# A nanobody interface on a Zooshikella acetyltransferase

The surface covered by this nanobody (VHH) belongs to a GNAT family N-acetyltransferase from Zooshikella. It combines a largely hydrophobic helical patch, neighbouring strands and loops bearing charged residues.

Target sequence: MCIRKIIESDWDSIEQIQAQSYYEVEPEDISVLKSKWVVSPCTCKVFEYDGCVLGYLLAHPWAKKAPPKLHEKITVSEKVCSRLYLHDLAVDQHSRGNGVAHRLVEDLLETALAANVQEIMLVSVQLTTPFWSRYGFKKDNNVAICQSYGPSGCLMRKEM

Starting nanobody: QVQLVESGGRLVQTGGSLRLSCAASGDTFSIDIMGWFRQAPGKEREFVAAIDLNDGITYYADSVAGRFTISRDNAKNTVALQMNSLKPEDTAIYYCAASRLRSNRPGATYWGQGTQVTVSS

Here is the predicted structure of the unmutated complex.
Amino acid sequence: MCIRKIIESDWDSIEQIQAQSYYEVEPEDISVLKSKWVVSPCTCKVFEYDGCVLGYLLAHPWAKKAPPKLHEKITVSEKVCSRLYLHDLAVDQHSRGNGVAHRLVEDLLETALAANVQEIMLVSVQLTTPFWSRYGFKKDNNVAICQSYGPSGCLMRKEM
Amino acid sequence: QVQLVESGGRLVQTGGSLRLSCAASGDTFSIDIMGWFRQAPGKEREFVAAIDLNDGITYYADSVAGRFTISRDNAKNTVALQMNSLKPEDTAIYYCAASRLRSNRPGATYWGQGTQVTVSS
């Protein structure tokens, strides 16, 4: 009962969790987030405990070298794509100390390995790159990142 | 809006110790990681240490590992940096930073004003 695929009724909780941290950064419309789930339901999960959603992770196939533009829906998934883009990871403010982020990332890594995914990519910020480095992600300074991520975004990749 | 206030920077002798503190206020519910960066004159700002507020795991730059310790104080959303065996190369402005643990959000890092640490030979 800890980690499971997203169902429709989770989206109110996911929206609330997304909103908890975005005073200065515009949250994405929920329809944008849902588009990633629709195209790749097996890589989009929640952490649930006792009927409550404590965190979520959204990932989807992505064939391009540069990350997708923020605030844009995706409508077509390449089913035979060896790369995942980790779009969003967020933890509910009241579940600190329960390892929710760690468990969601480990679940994605297990899912990716089972699906023979060759690479996962994500955009992080400088303060959080040590967290991702723990899982084997490394900075990639050779690819330009879309301006929708702002000047402080840091592309990271993990070879599986 | 999150505000970060550093304290504790001062002049110390080589081999000495110093404790920096950073308190976060405002909407701190969204902060997942807090840490320290430093910037010496004429150099780029560099990572020093971080602590994941969700699981307590700590991270250190190689240049400070074994000498510096980051910890969370009893007061919520306050972190400290204990700096031992200080060297002249540790001289810098030390900035507290806080961020949400996300994979794709621009501008998600909050910065303090900085506190000066000077290590004399």
């Amino acid at each position: 009962m800890c980690i499971r695929k997203i169902i429709e009724s989770d989206w109110d909780s996911i929206e609330q969790i997304q909103a908890q941290s975005y005073y200065e950064v515009e949250p994405e419309d929920i329809s944008v987030l849902k588009s990633k789930w629709v195209v790749s339901p097996c890589t989009c999960k929640v952490f649930e405990y006792d009927g409550c959603v404590l965190g979520y992770l959204l990932a989807h196939p992505w064939a391009k070298k540069a990350p997708p533009k923020l605030h844009e829906k995706i409508t077509v998934s390449e089913k035979v794509c060896s790369r995942l883009y980790l779009h969003d990871l967020a933890v509910d403010q009241h579940s600190r100390g329960n390892g929710v982020a760690h468990r969601l990332v480990e679940d994605l890594l297990e899912t990716a390995l089972a699906a023979n995914v060759q690479e996962i990519m994500l955009v992080s910020v400088q303060l959080t790159t040590p967290f991702w480095s723990r899982y084997g992600f490394k900075k990639d300074n050779n690819v330009a990142i879309c301006q929708s991520y702002g000047p402080s975004g840091c592309l990271m990749r993990k070879e599986m | 809006q999150v505000q970060l206030v550093e304290s504790g920077g001062r002049l110390v002798q080589t081999g000495g110790s110093l404790r920096l503190s950073c308190a976060a206020s405002g909407d701190t519910f969204s902060i997942d990681i807090m840490g320290w960066f430093r910037q010496a004159p004429g150099k780029e700002r560099e990572f020093v240490a971080a602590i994941d507020l969700n699981d307590g795991i700590t991270y250190y730059a190689d240049s400070v590992a074994g000498r510096f310790t980051i910890s969370r104080d009893n007061a919520k959303n306050t972190v400290a940096l204990q700096m031992n065996s200080l060297k002249p190369e540790d001289t810098a402005i030390y900035y507290c930073a806080a961020s949400r643990l996300r994979s794709n959000r621009p501008g998600a890092t909050y910065w303090g004003q900085g506190t000066q640490v000077t290590v004399s030979s």

All structures came from modelling, and their effects on binding were computed rather than measured. Residues are numbered sequentially along each chain, without an antibody numbering scheme. Every substitution was made in the binder, on the best design so far.

## CDR3 contacts

The mutant R105G left predicted binding essentially unchanged and was not kept. The CDR3 arginine had formed salt bridges with target E28 and D88 and hydrogen bonds with Q18 and Y22, whereas glycine only grazed target V125 and Y149. These polar contacts may have barely repaid the cost of desolvating and ordering a long, charged side chain.

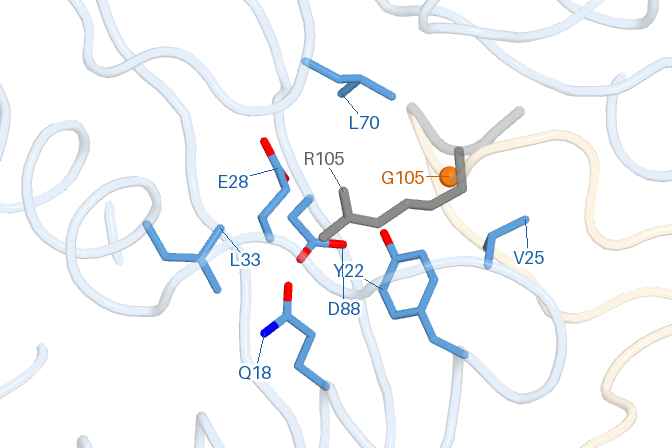
R105G near target Q18, Y22, E28 and D88, with the old side chain gray, the new one orange and target residues blue. Here and below, any dashes link polar atoms that lie close in one sampled model; a bond that most other predictions lack is treated as absent in the text.

S99E, also in CDR3, brought a predicted loss. Serine had rested against target L127; glutamate added packing on V125 and hydrogen bonds to the L127 and T128 backbone. However, binder R105 lost its salt bridge to target D88, and placing a carboxylate beside hydrophobic residues probably cost more than the new bonds returned.

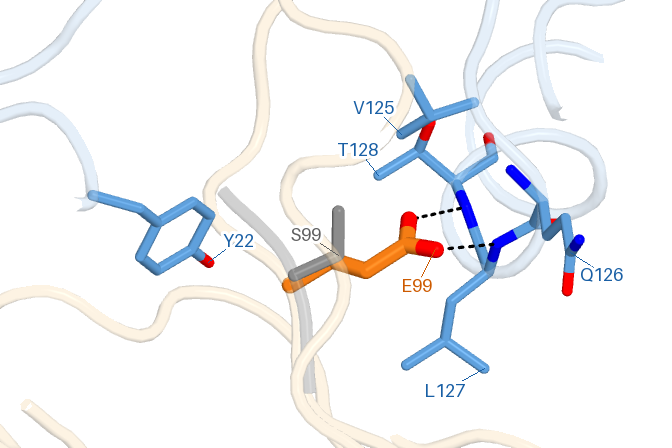
S99E beside target V125, L127 and T128.

## CDR1 and CDR2 at the helical patch

A large predicted loss followed G35R in CDR1. Glycine had lain at the edge of contact with target L127, and the arginine mutant could not be placed reliably on the target. A long, charged side chain plausibly had neither room nor a partner there.

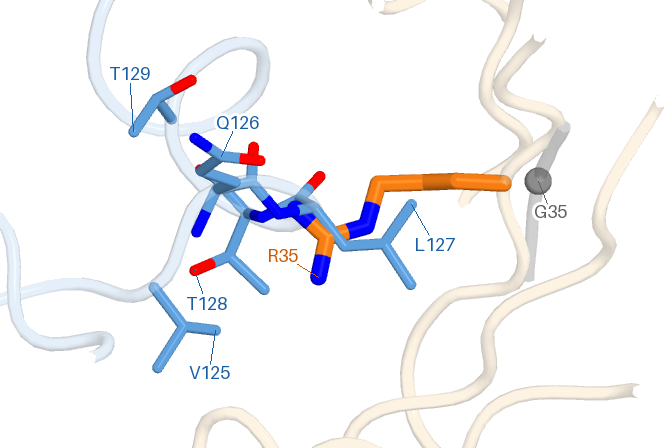
G35R laid onto the earlier design's pose, near target Q126, L127 and T128.

The CDR2 substitution A50F produced a predicted loss. Alanine had only brushed target L127, while phenylalanine packed against P130 and F131. The contacts do not explain the loss, although binder F47 and Y59 already covered this patch and another ring may have crowded it.

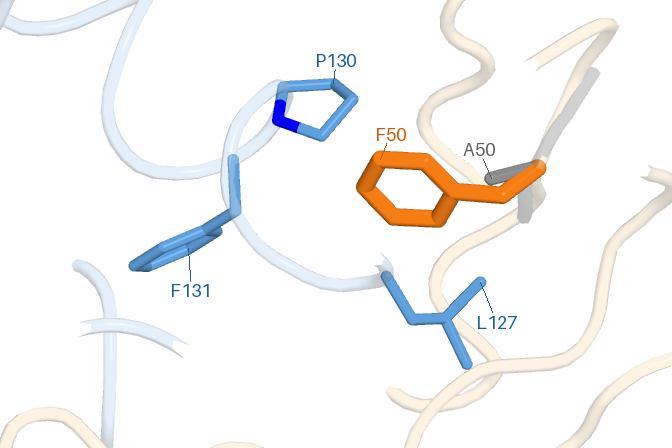
A50F with target L127, P130 and F131.

Combining I33V in CDR1 with Y59K in CDR2 gave a large predicted loss. Isoleucine had packed on target L127 and T128, and tyrosine on P130, F131 and R134; the mutant had no dependable modelled arrangement. Valine offers less hydrophobic surface, and lysine could be repelled by R134, but their effects were not separated.

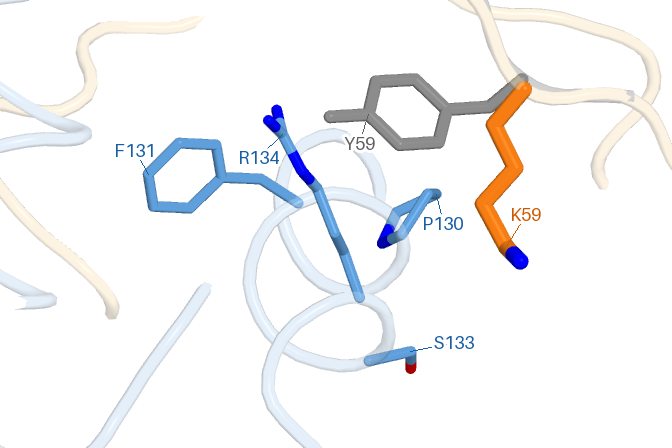
Y59K laid onto the earlier design's pose, near target P130, F131 and R134.

## The S21 edge and the strands

For F29S in CDR1 with R100G in CDR3, the prediction hardly moved, and neither was retained. Residue 29 stayed in marginal contact with target Q93 and R96. Glycine gave up the arginine's hydrogen bonds to target S21 and the V91 backbone, but binder R102 now packed on S21 and Y110 on target Y23, perhaps compensating.

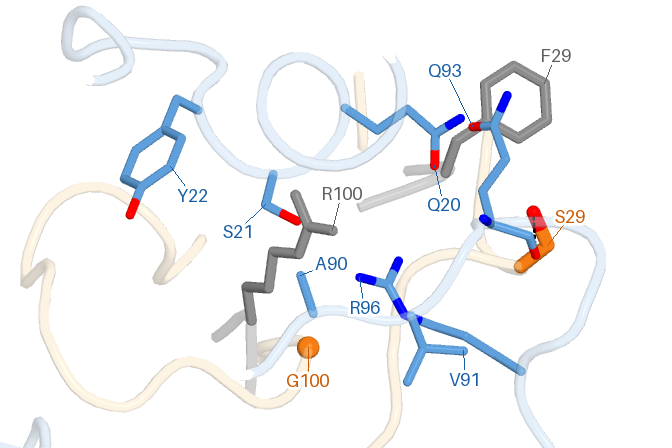
R100G and F29S with target S21, V91, Q93 and R96.

The CDR3 pair S99L and R100N incurred a large predicted loss. Serine's contact with target L127 and arginine's bonds to S21 and V91 gave way to a complex that could not be modelled with confidence. Since the previous mutant tolerated losing R100, and a larger residue at 99 had already fared poorly, crowding by leucine is a possible, unproven cause.

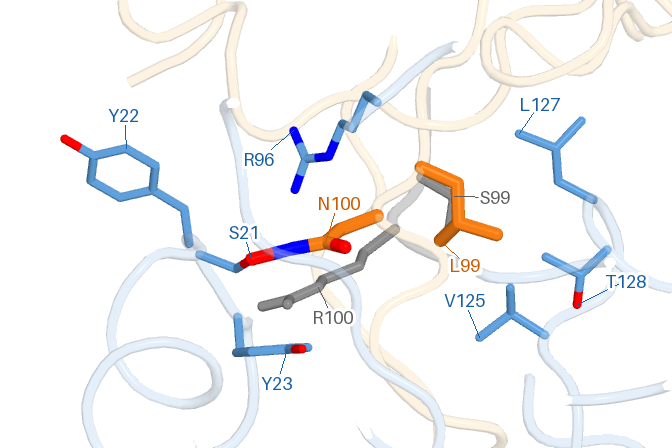
R100N and S99L with target S21, V125, L127 and T128.

I57L in CDR2 together with R102L in CDR3 yielded a predicted gain and became the best design so far. Residue 57 went from skimming target R134 to packing on it. At 102, a salt bridge to target D88 and a hydrogen bond to the L89 backbone were exchanged for packing on D88, L89, L122 and W132. Leucine may suit this largely hydrophobic pocket better than a buried charge, though either substitution could have supplied the gain.

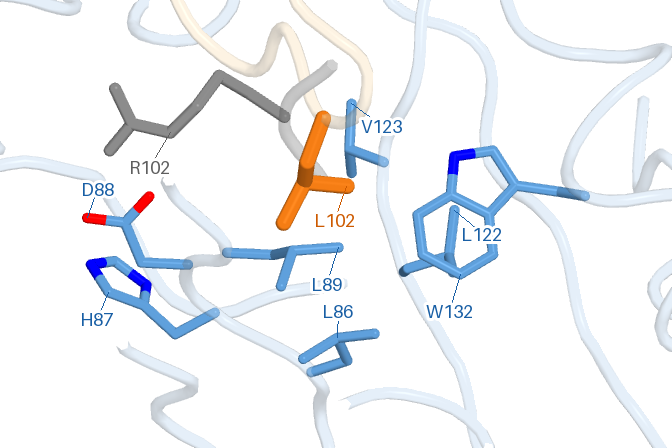
R102L among target D88, L89, L122 and W132.

Made on this new background, R105G gave a predicted gain and was carried forward. Here the arginine had packed on target Y22, E28 and L70 and kept its E28 salt bridge, but already lacked its bonds to Q18, Y22 and D88. Glycine made only glancing contacts, while binder I33, L101 and S103 gained packing on target F131, W132 and V123, respectively. Removing a less well satisfied arginine may have let the loop settle, which would explain the difference from the first R105G mutant.

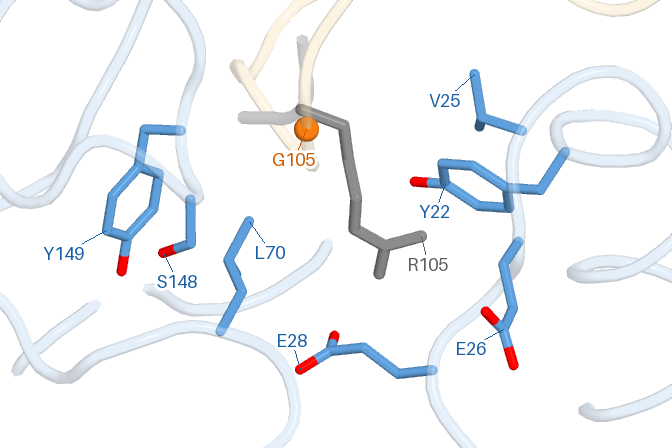
R105G near target Y22, E28, L70 and Y149.

## CDR1 and its CDR3 neighbours

I31G made no appreciable difference to predicted binding and was set aside. This CDR1 residue hydrogen-bonded to target R96 through its backbone, which glycine did equally well. Nearby, binder S30 traded contact with target S21 for Q20, suggesting that the loop could adjust at little cost.

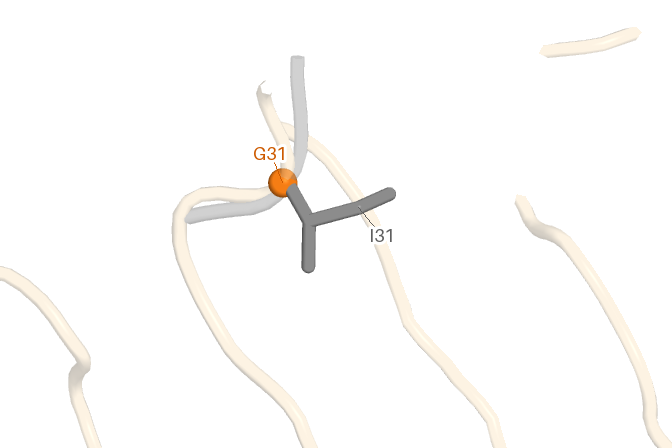
I31G, with no target residue close enough to be drawn.

With G35K in CDR1 and Y110D in CDR3, the predicted loss was large. The original residues had only fringe contacts, with target L127 and E24 respectively, and no trustworthy complex emerged for the mutant. Lysine may have crowded position 35 as arginine seemed to, while aspartate could have been repelled by E24.

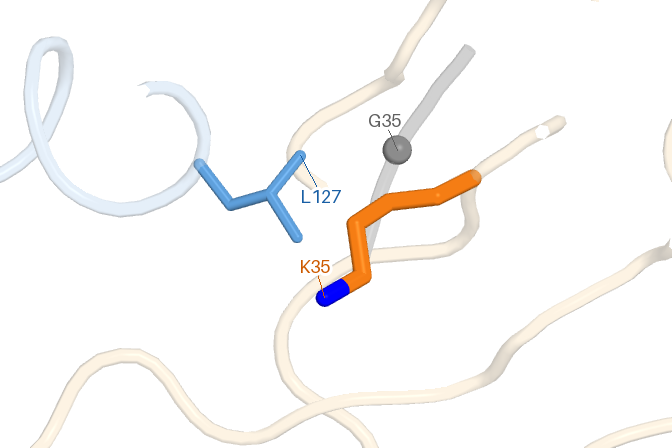
G35K beside target L127.

G35Q paired with L102F likewise caused a large predicted loss. Glycine had sat near target L127 and leucine against D88, L122 and W132, but the mutant's placement was uncertain. Phenylalanine may have overfilled the pocket. However, every mutant enlarging residue 35, charged or neutral, fared this way, so glutamine alone might have sufficed.

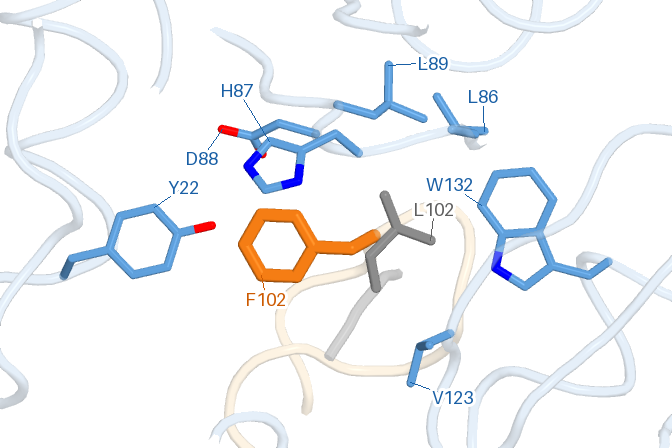
L102F laid onto the earlier design's pose, among target D88, L89 and W132.

## CDR3 from V125 to W132

T109L resulted in neither a clear predicted gain nor a loss and was not adopted. Threonine had scarcely reached target V125, whereas leucine packed on V125, Q126, L127 and S152. Binder S103 meanwhile lost its packing on target V123, which may have offset the added surface.

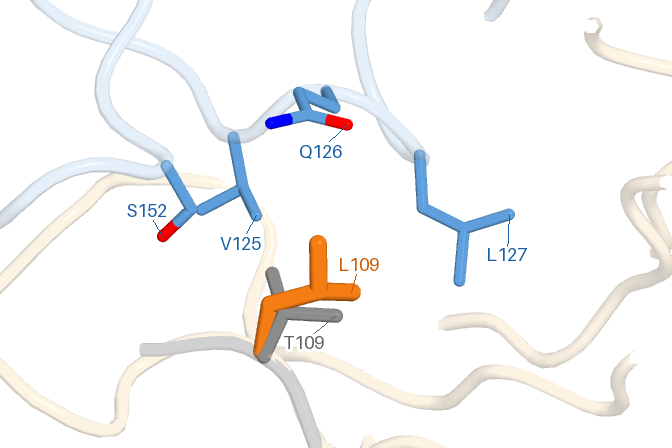
T109L with target V125, Q126, L127 and S152.

The double mutant A97R and L101F showed a large predicted loss. Alanine had been just within reach of target L127, and leucine had packed on F131 and W132; the mutant found no convincing position on the target. Arginine might have introduced unwelcome bulk and charge beside L127, but this mutant could not distinguish that from an effect of phenylalanine.

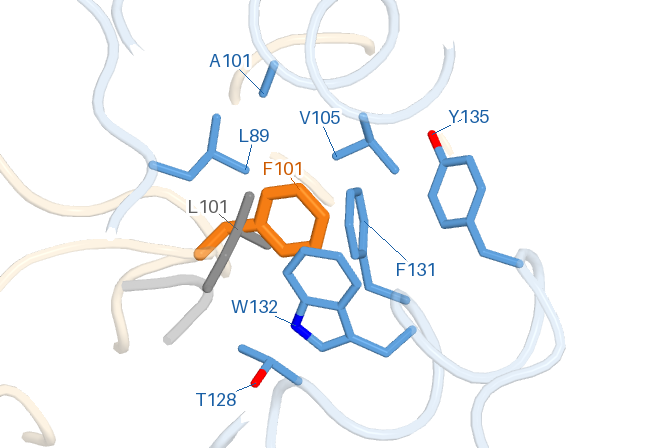
L101F laid onto the earlier design's pose, near target L89, F131 and W132.

L101Y alone delivered a predicted gain and was kept. Tyrosine preserved leucine's backbone hydrogen bonds to target T128 and W132 and its packing on F131 and W132, while extending to target L89 and A101. The ring probably filled the pocket more completely. Its fit also points to A97R as the likelier source of the preceding loss, although L101F was never tested alone.

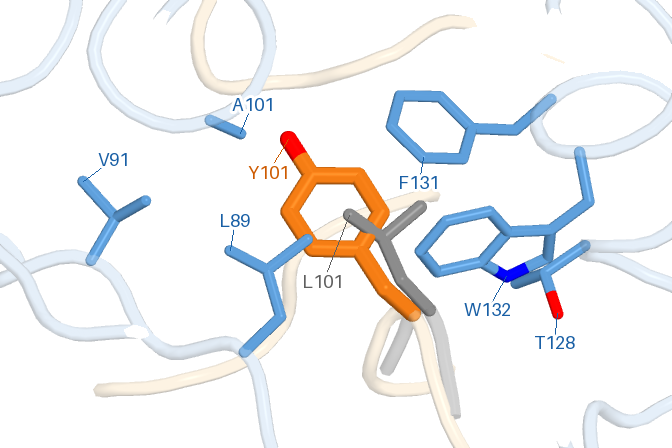
L101Y among target L89, A101, F131 and W132.

## What the target asks of a binder

The best design overall carried I57L, L101Y, R102L and R105G. It showed a large predicted gain over the starting nanobody, with a confidently modelled interface.

Final nanobody: QVQLVESGGRLVQTGGSLRLSCAASGDTFSIDIMGWFRQAPGKEREFVAAIDLNDGLTYYADSVAGRFTISRDNAKNTVALQMNSLKPEDTAIYYCAASRYLSNGPGATYWGQGTQVTVSS

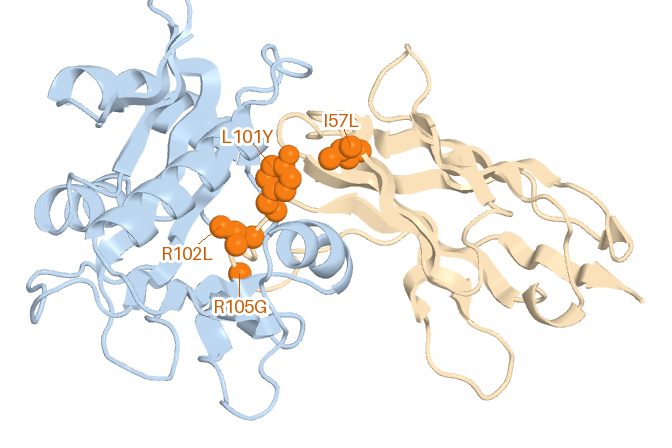
The final complex, with the target pale blue, the binder pale orange and side chains differing from the start as orange spheres.

The predictions favored a hydrophobic CDR3 anchor around target L89, L122, F131 and W132, with tyrosine at binder position 101 and leucine at 102, the latter introduced alongside L57. Binder S103 made a backbone hydrogen bond with target V123, and glycine was preferred at 105 once those leucines were present. Binder I33, F37, F47 and Y59 supplied nonpolar or aromatic cover for the helical patch from target L127 to F131. In CDR2, N54 hydrogen-bonded to target R96 and G97, while D55 and L57 met R134 with a negative charge and hydrophobic packing.

The predictions also favored keeping binder residues 35, 50 and 99 small, and probably 97, avoiding added bulk or charge near target L127. Positions 31 and 109, and 29 and 100 together, tolerated change without benefit. Extra contacts alone did not ensure a predicted gain, which appeared to depend on matching each side chain to the space available.